# Changing a nanobody against a bacterial DUF6504 domain-containing protein

The target, a DUF6504 domain-containing protein: MITEIDEPIKVGAVFGADCIGGKKIKPVWFAWKGRQYRIKEVTYTWTNKEGRAVIYYFSVTDSQNLYEIAYNTETMVWRLMAVEVEG

The starting nanobody, numbered sequentially: EVQLVESGGGLVQAGGSLRLFCAASGFTFSDYAMSWLRQAPGKRREWVALIDFDGGTQYADSVKDRFTISRDNAKNTVSLQMNSLKPEDTAIYFCARHDRGIGPPRAEYYSYWGQGTQVTVSS

Computed backbone of the complex, before any changes:
Amino acid sequence: MITEIDEPIKVGAVFGADCIGGKKIKPVWFAWKGRQYRIKEVTYTWTNKEGRAVIYYFSVTDSQNLYEIAYNTETMVWRLMAVEVEG
Amino acid sequence: EVQLVESGGGLVQAGGSLRLFCAASGFTFSDYAMSWLRQAPGKRREWVALIDFDGGTQYADSVKDRFTISRDNAKNTVSLQMNSLKPEDTAIYFCARHDRGIGPPRAEYYSYWGQGTQVTVSS
């Protein structure tokens, strides 16, 4: 079941690290609603533009659930876009 | 408003090659990642390949090293070069705009795609 969230979050990421899809930003954890989630794997990525803002999207897993997170390179804000709980 | 039209499908022998094309209109093509998906008989639509707005690519394991996705922003087209084709590649192939996604890319996360082009690989 996919739940749309669209909320700002805190993300720990390594800059200059290789990530799937040729990205050089690799998220490694995020914090949401008082809980920290360790990112086990980035399963795929994509990048779109909104105006002049480049938005990096990451599909990630903590081995329990799947998450869509996004990084706006203009604002430097990360958002949790959606969560999928394995049924 | 958003239109995606696939072409280039056909019948090909196993081991052969085919190139698919997708013509895009009704949006700023150069701003978006684009994907190819396919649907084999009796199966769910599955993701095949993605190309980012700036040309970065990703592939499903089943087609990696055999298929090449590319784009031409001047012509608003996405292409899929398919080499070393196998009967298992037989499917309707769809071009789609990649707005959102979670987990394995799935049909319900795509809002815009074409009507598809049939690829049939005979043994």

None of these binders was made or tested; all structures and binding effects are predictions.

## Phe53Gln and Asp99Ile

The first variant had glutamine in place of Phe53, which lay against target Thr47, Lys49 and Val54, and isoleucine in place of Asp99, whose backbone hydrogen-bonded to target Trp46. It was predicted to bind far less avidly than the starting design. No reliable pose emerged to explain why, and both changes were dropped.

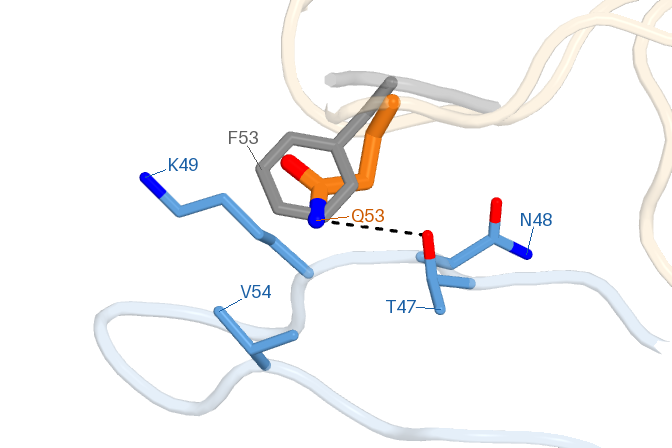
Phe53Gln near target Thr47, Lys49 and Val54, with the old side chain gray, the new orange and target residues blue. Only one of the repeated predictions is pictured each time, with dashes for its possible hydrogen bonds; some don't hold up in repeat predictions, and the text doesn't count them.

## Asp52Ala and Gly103Phe

Alanine went in place of Asp52, which paired with target Lys23 and hydrogen-bonded to Thr47, and phenylalanine in place of Gly103, whose backbone bonded to target Ser59. The pair appeared detrimental to predicted binding. The nanobody shifted, its new ring reaching target Ile2, Leu66 and Tyr67, but that burial perhaps could not repay the lost salt bridge.

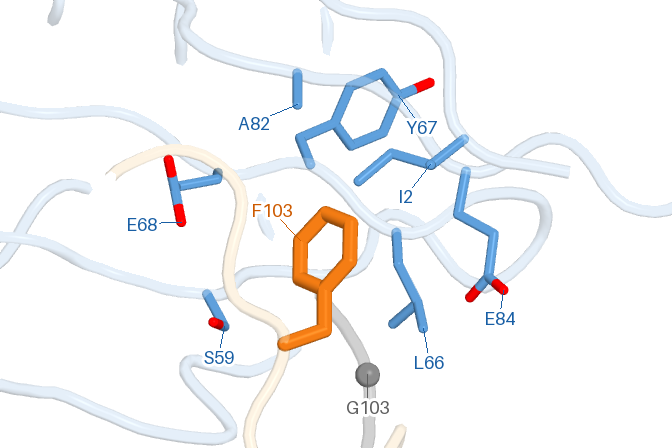
Gly103Phe near target Ile2, Leu66 and Tyr67, with the old binder superposed on the new pose.

## Phe53Thr and Ile102Tyr

Threonine in place of Phe53, beside target Thr47 and Lys49, accompanied tyrosine in place of Ile102, which nestled among target Ile2, Leu66, Tyr67 and Val83. This binder was expected to hold about as tightly as the start, which was retained. Thr53 only grazed target Thr47, while Tyr102 hydrogen-bonded to target Glu4 in a shifted pose. A new salt bridge from binder Arg100 to target Asp6 may have helped compensate.

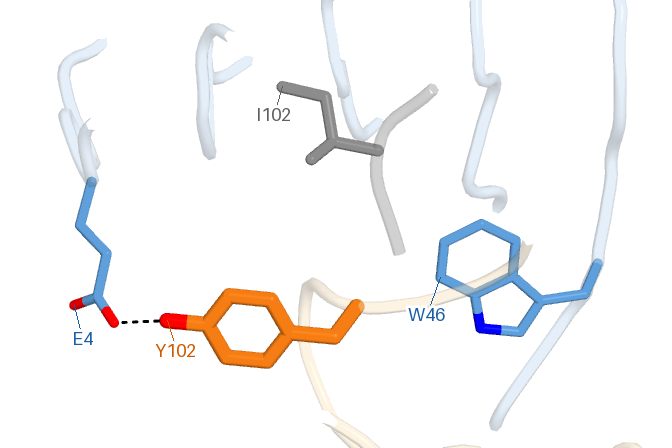
Ile102Tyr near target Glu4 and Trp46, with the old binder superposed on the new pose.

## Ala33Asn and Arg106Lys

Asparagine went in place of Ala33, which touched target Trp46 and bonded through its backbone to Asn48, and lysine in place of Arg106, the salt-bridge partner of target Glu84. Predicted binding was far weaker, with no dependable pose. Crowding beside the target's tryptophan was plausible, though neither change was tried alone.

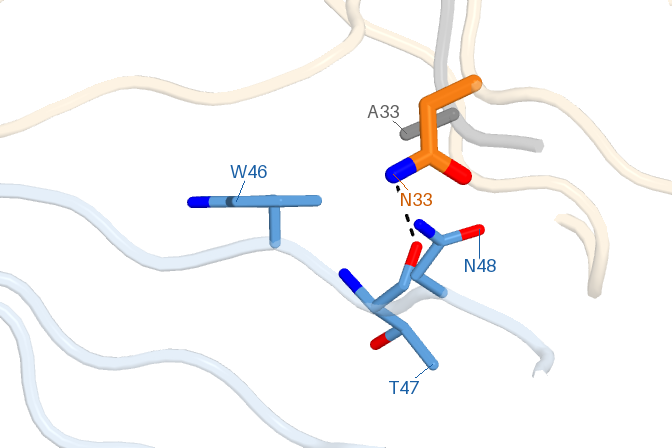
Ala33Asn beside target Trp46, Thr47 and Asn48.

## Asp31Asn and Glu108Asp

This variant had asparagine in place of Asp31, which rested on target Lys49 and shared a backbone hydrogen bond with it, and aspartate in place of Glu108, which had no stable contact. The changes appeared beneficial to predicted binding, giving a new best design so far. Asn31 kept the same contacts and Asp108 made none, so nothing local explained the gain. Elsewhere, binder His98 and Gly103 added backbone bonds to target Trp46 and Tyr44, suggesting a better-seated CDR3 loop.

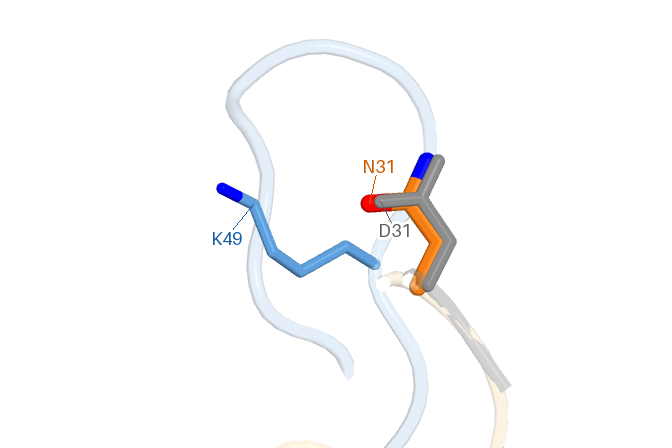
Asp31Asn beside target Lys49.

## Phe53Lys and Ile102Phe

On that background, lysine went in place of Phe53, next to target Lys49, and phenylalanine in place of Ile102, in the target's Leu66 and Val83 patch. The binder was expected to hold far less tightly and could not be placed reliably. Repulsion between lysines or an ill-fitting ring could have contributed.

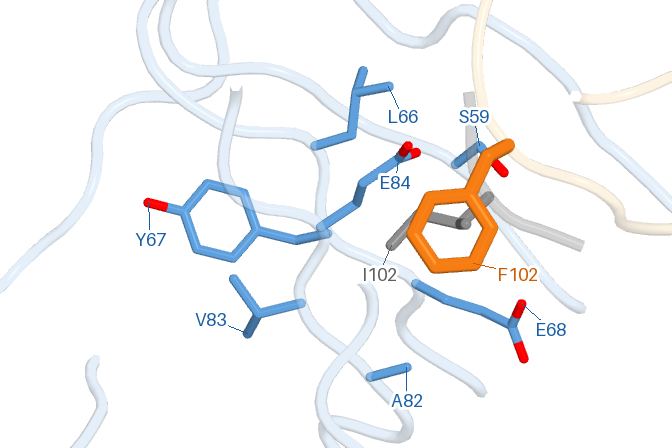
Ile102Phe among target Leu66, Tyr67 and Val83.

## Ala33Leu and Arg100Lys

Leucine in place of Ala33, against target Trp46, came with lysine in place of Arg100, which bridged target Glu4 and Glu68 and touched Met81. The variant was predicted to bind far less avidly, and no clear pose formed. Leucine may have been too large, and lysine cannot spread hydrogen bonds across two carboxylates as arginine can.

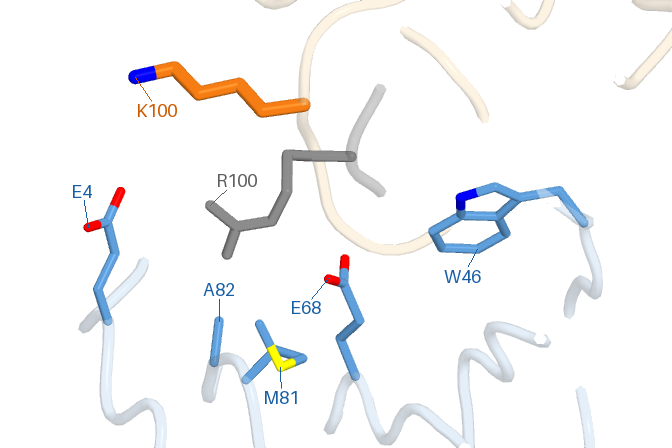
Arg100Lys near target Glu4, Glu68 and Met81.

## Tyr32Leu and Thr57Arg

Leucine went in place of Tyr32 and arginine in place of Thr57, residues that merely brushed target Asn48 and Gly21, respectively. The pair appeared detrimental to modelled binding. Leu32 settled against target Asn48 and Arg57 found no lasting partner, which left the decline unexplained.

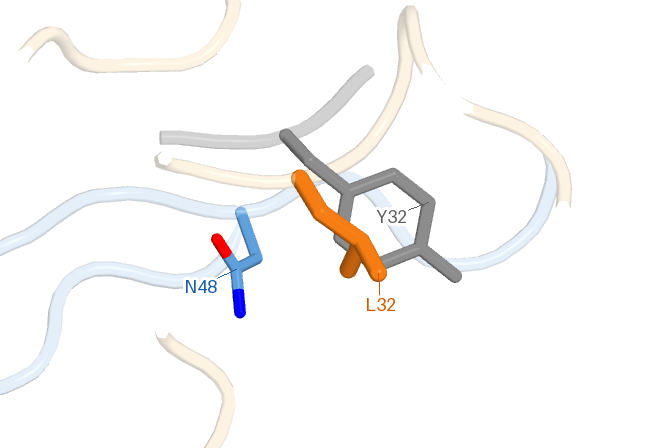
Tyr32Leu beside target Asn48.

## Asp99Leu and Tyr109Asp

Next came leucine in place of Asp99, backbone-bonded to target Trp46, and aspartate in place of Tyr109, which leaned on target Ile2. The binder was predicted to hold far less tightly. Both new residues made only glancing contact, and binder positions 98, 99 and 103 lost backbone bonds to target Trp46 and Tyr44, suggesting that CDR3 had loosened from that strand.

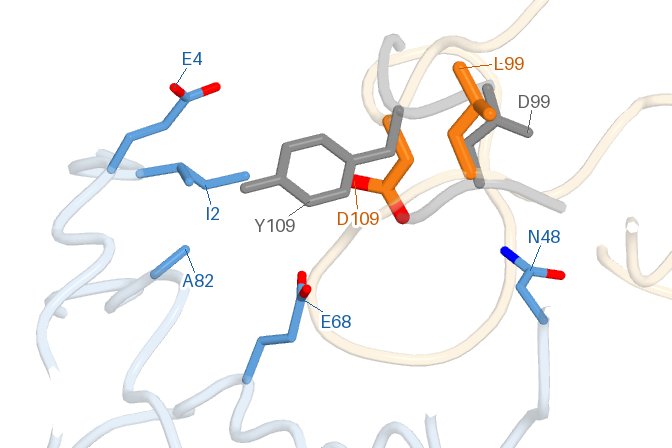
Asp99Leu and Tyr109Asp with target Ile2, Glu4, Asn48 and Glu68.

## Asp99Phe and Arg100His

Phenylalanine went in place of Asp99, at target Trp46, and histidine in place of Arg100, between target Glu4 and Glu68. The variant was expected to bind far less avidly and gave no trustworthy pose. A short, mostly neutral histidine would probably serve those acids poorly, and losing Asp99 may have disturbed the binder's loop.

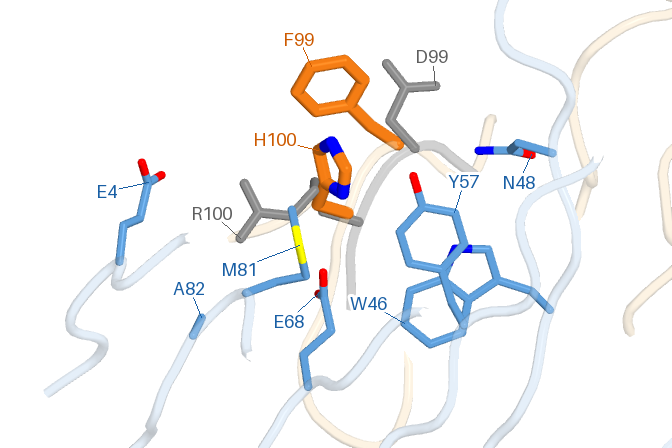
Asp99Phe and Arg100His with target Glu4, Trp46 and Glu68.

## Gln58Thr and Gly103His

Threonine in place of Gln58, which touched target Gly21 and hydrogen-bonded to Thr45, accompanied histidine in place of Gly103, backbone-bonded to target Tyr44 and Ser59. Together they appeared harmful to predicted binding. His103 lay against target Thr43 and Tyr44 but kept only the Ser59 bond. Thr58 lost contact, probably for lack of reach.

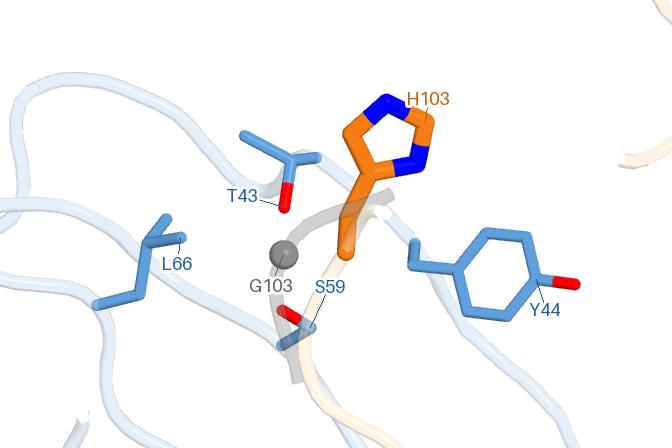
Gly103His near target Thr43, Tyr44 and Ser59.

## Ala33Asp and Arg106Ser

Aspartate went in place of Ala33, against target Trp46, and serine in place of Arg106, paired with target Glu84. Afterwards, the binder was expected to hold far less tightly. Its pose was unresolved, but a charge pressed against the tryptophan would probably be costly.

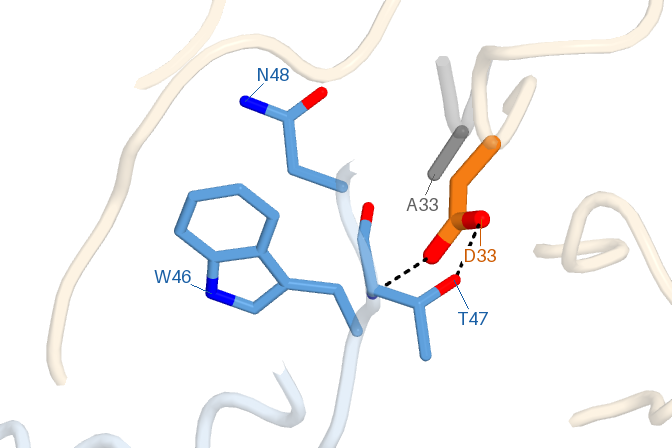
Ala33Asp beside target Trp46, Thr47 and Asn48.

## Gln58Glu and Ile102Leu

This variant had glutamate in place of Gln58, bonded to target Thr45, and leucine in place of Ile102, in the target's Leu66 patch. It was predicted to bind far less avidly, without a credible pose. Glutamate lacks glutamine's hydrogen-bond donor and leucine branches differently from isoleucine; either might have mattered.

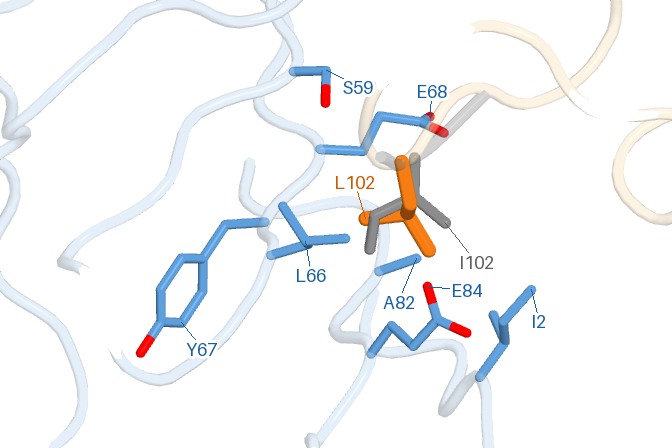
Ile102Leu among target Ile2, Leu66 and Tyr67.

## Ile102Asn and Arg106Asn

Asparagine went in place of both Ile102, in that same patch, and Arg106, opposite target Glu84. The pair appeared roughly inconsequential for predicted binding and was not kept. In a shifted pose, Asn102 made a backbone bond to target Glu68, and Asn106 skimmed target Ile2 and Glu84. Binder Arg100 traded target Glu4 for Asp6 and gained Tyr57, perhaps offsetting the lost packing.

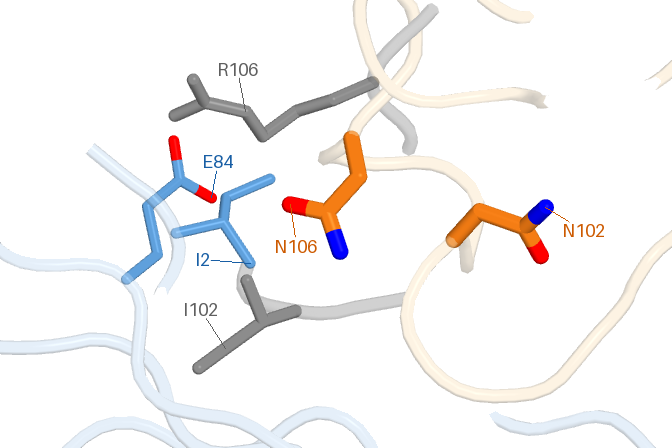
Ile102Asn and Arg106Asn near target Ile2 and Glu84, with the old binder superposed on the new pose.

## Asp52Leu and Gly101Gln

Leucine in place of Asp52, the partner of target Lys23 and Thr47, came with glutamine in place of Gly101, backbone-bonded to target Glu68. The binder was predicted to hold far less tightly. Gln101 added contacts with target Tyr44, Trp46 and Ser59, but Leu52 touched only target Trp46, which binder Ala33 and Leu50 no longer met. Losing the aspartate's polar bonds may have unseated its neighbours.

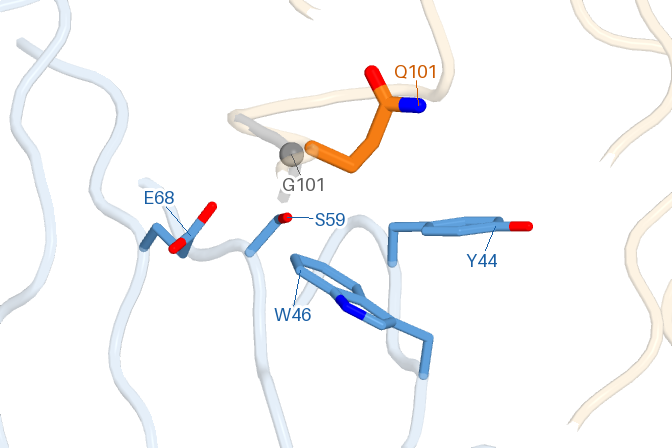
Gly101Gln among target Tyr44, Trp46, Ser59 and Glu68.

## Phe53Ile and Tyr110Gly

Isoleucine went in place of Phe53, against target Thr47, Lys49 and Val54, and glycine in place of Tyr110, which had no persistent contact. The variant was predicted to bind more avidly and became the best design so far. Ile53 still met target Thr47 and Lys49, while binder Asp52 gained a bond to Thr47, and binder Tyr32 and Asp99 engaged target Asn48. A smaller hydrophobe may have let the loops settle closer, although Gly110 could also have contributed.

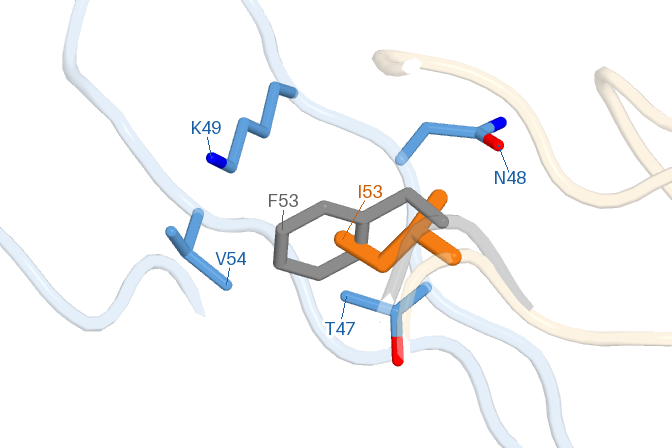
Phe53Ile near target Thr47, Asn48, Lys49 and Val54.

## Gly103Ser and Pro105Ser

Serine went in place of both Gly103, backbone-bonded to target Tyr44 and Ser59, and Pro105, which rested on that tyrosine. The changes appeared beneficial to predicted binding and were carried forward. Ser103 kept the Tyr44 bond and Ser105 left the interface, while binder Trp47 and Pro104 moved against target Tyr44. This repacking may explain the gain.

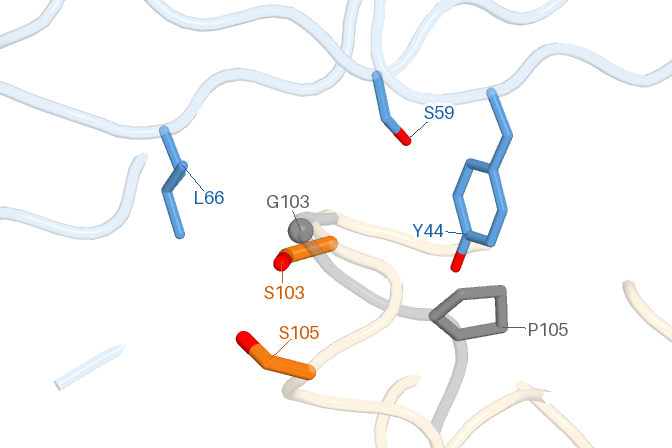
Gly103Ser and Pro105Ser near target Tyr44, Ser59 and Leu66.

## Arg100His and Ser103Arg

Histidine in place of Arg100, which bridged target Glu4 and Glu68, accompanied arginine in place of Ser103, bonded to target Tyr44. The binder was expected to hold far less tightly. His100 contacted only target Glu68, through packing and a hydrogen bond. Arg103 paired with target Glu84 and Glu86, apparently without making up for the original salt bridges and backbone bond.

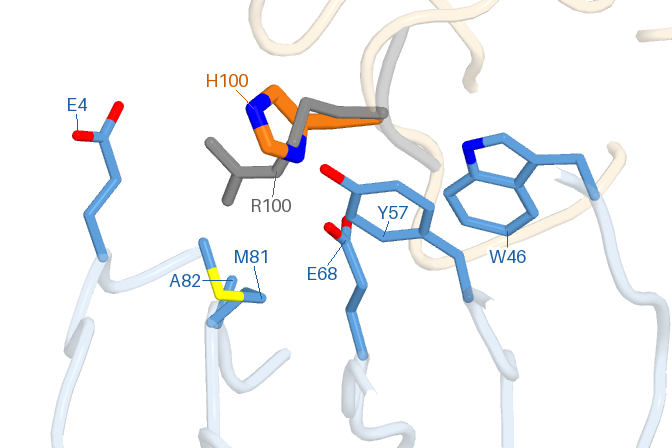
Arg100His near target Glu4, Glu68 and Met81.

## The final design and what the target wants

The best design overall combined Asp31Asn, Phe53Ile, Gly103Ser, Pro105Ser, Glu108Asp and Tyr110Gly. It was predicted to bind far better than the start, with a confidently modelled interface.

Its sequence: EVQLVESGGGLVQAGGSLRLFCAASGFTFSNYAMSWLRQAPGKRREWVALIDIDGGTQYADSVKDRFTISRDNAKNTVSLQMNSLKPEDTAIYFCARHDRGISPSRADYGSYWGQGTQVTVSS

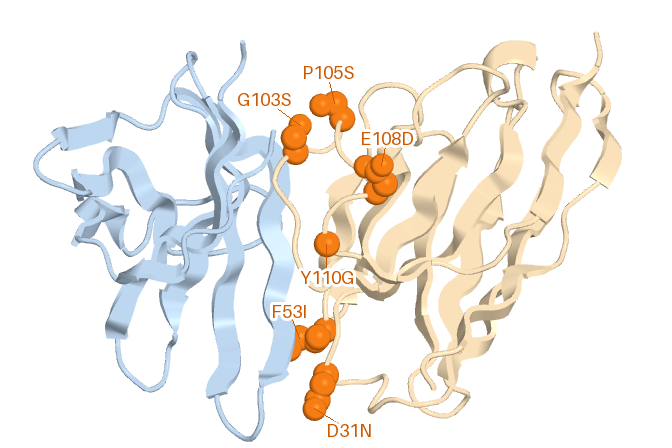
The final complex, with the target pale blue, the binder pale orange and the changed side chains as orange spheres.

The predictions favored a binder that followed the target's Tyr44 to Lys49 strand with backbone hydrogen bonds, here from positions 31, 33, 98, 99 and 103. They favored a small Ala33 against target Trp46, an acidic Asp52 for target Lys23, the Gln58 amide for target Thr45, and Arg100 between target Glu4 and Glu68. Isoleucine suited binder positions 53 and 102, although the hydrophobic contacts of 102 could be traded away in a shifted pose, and serines suited 103 and 105.

The predictions argued against enlarging binder Ala33, putting bulky residues at 103, or replacing Asp52, Gln58, Asp99 or Arg100, even when new contacts formed elsewhere. Because every change came paired with another, these preferences remain inferences.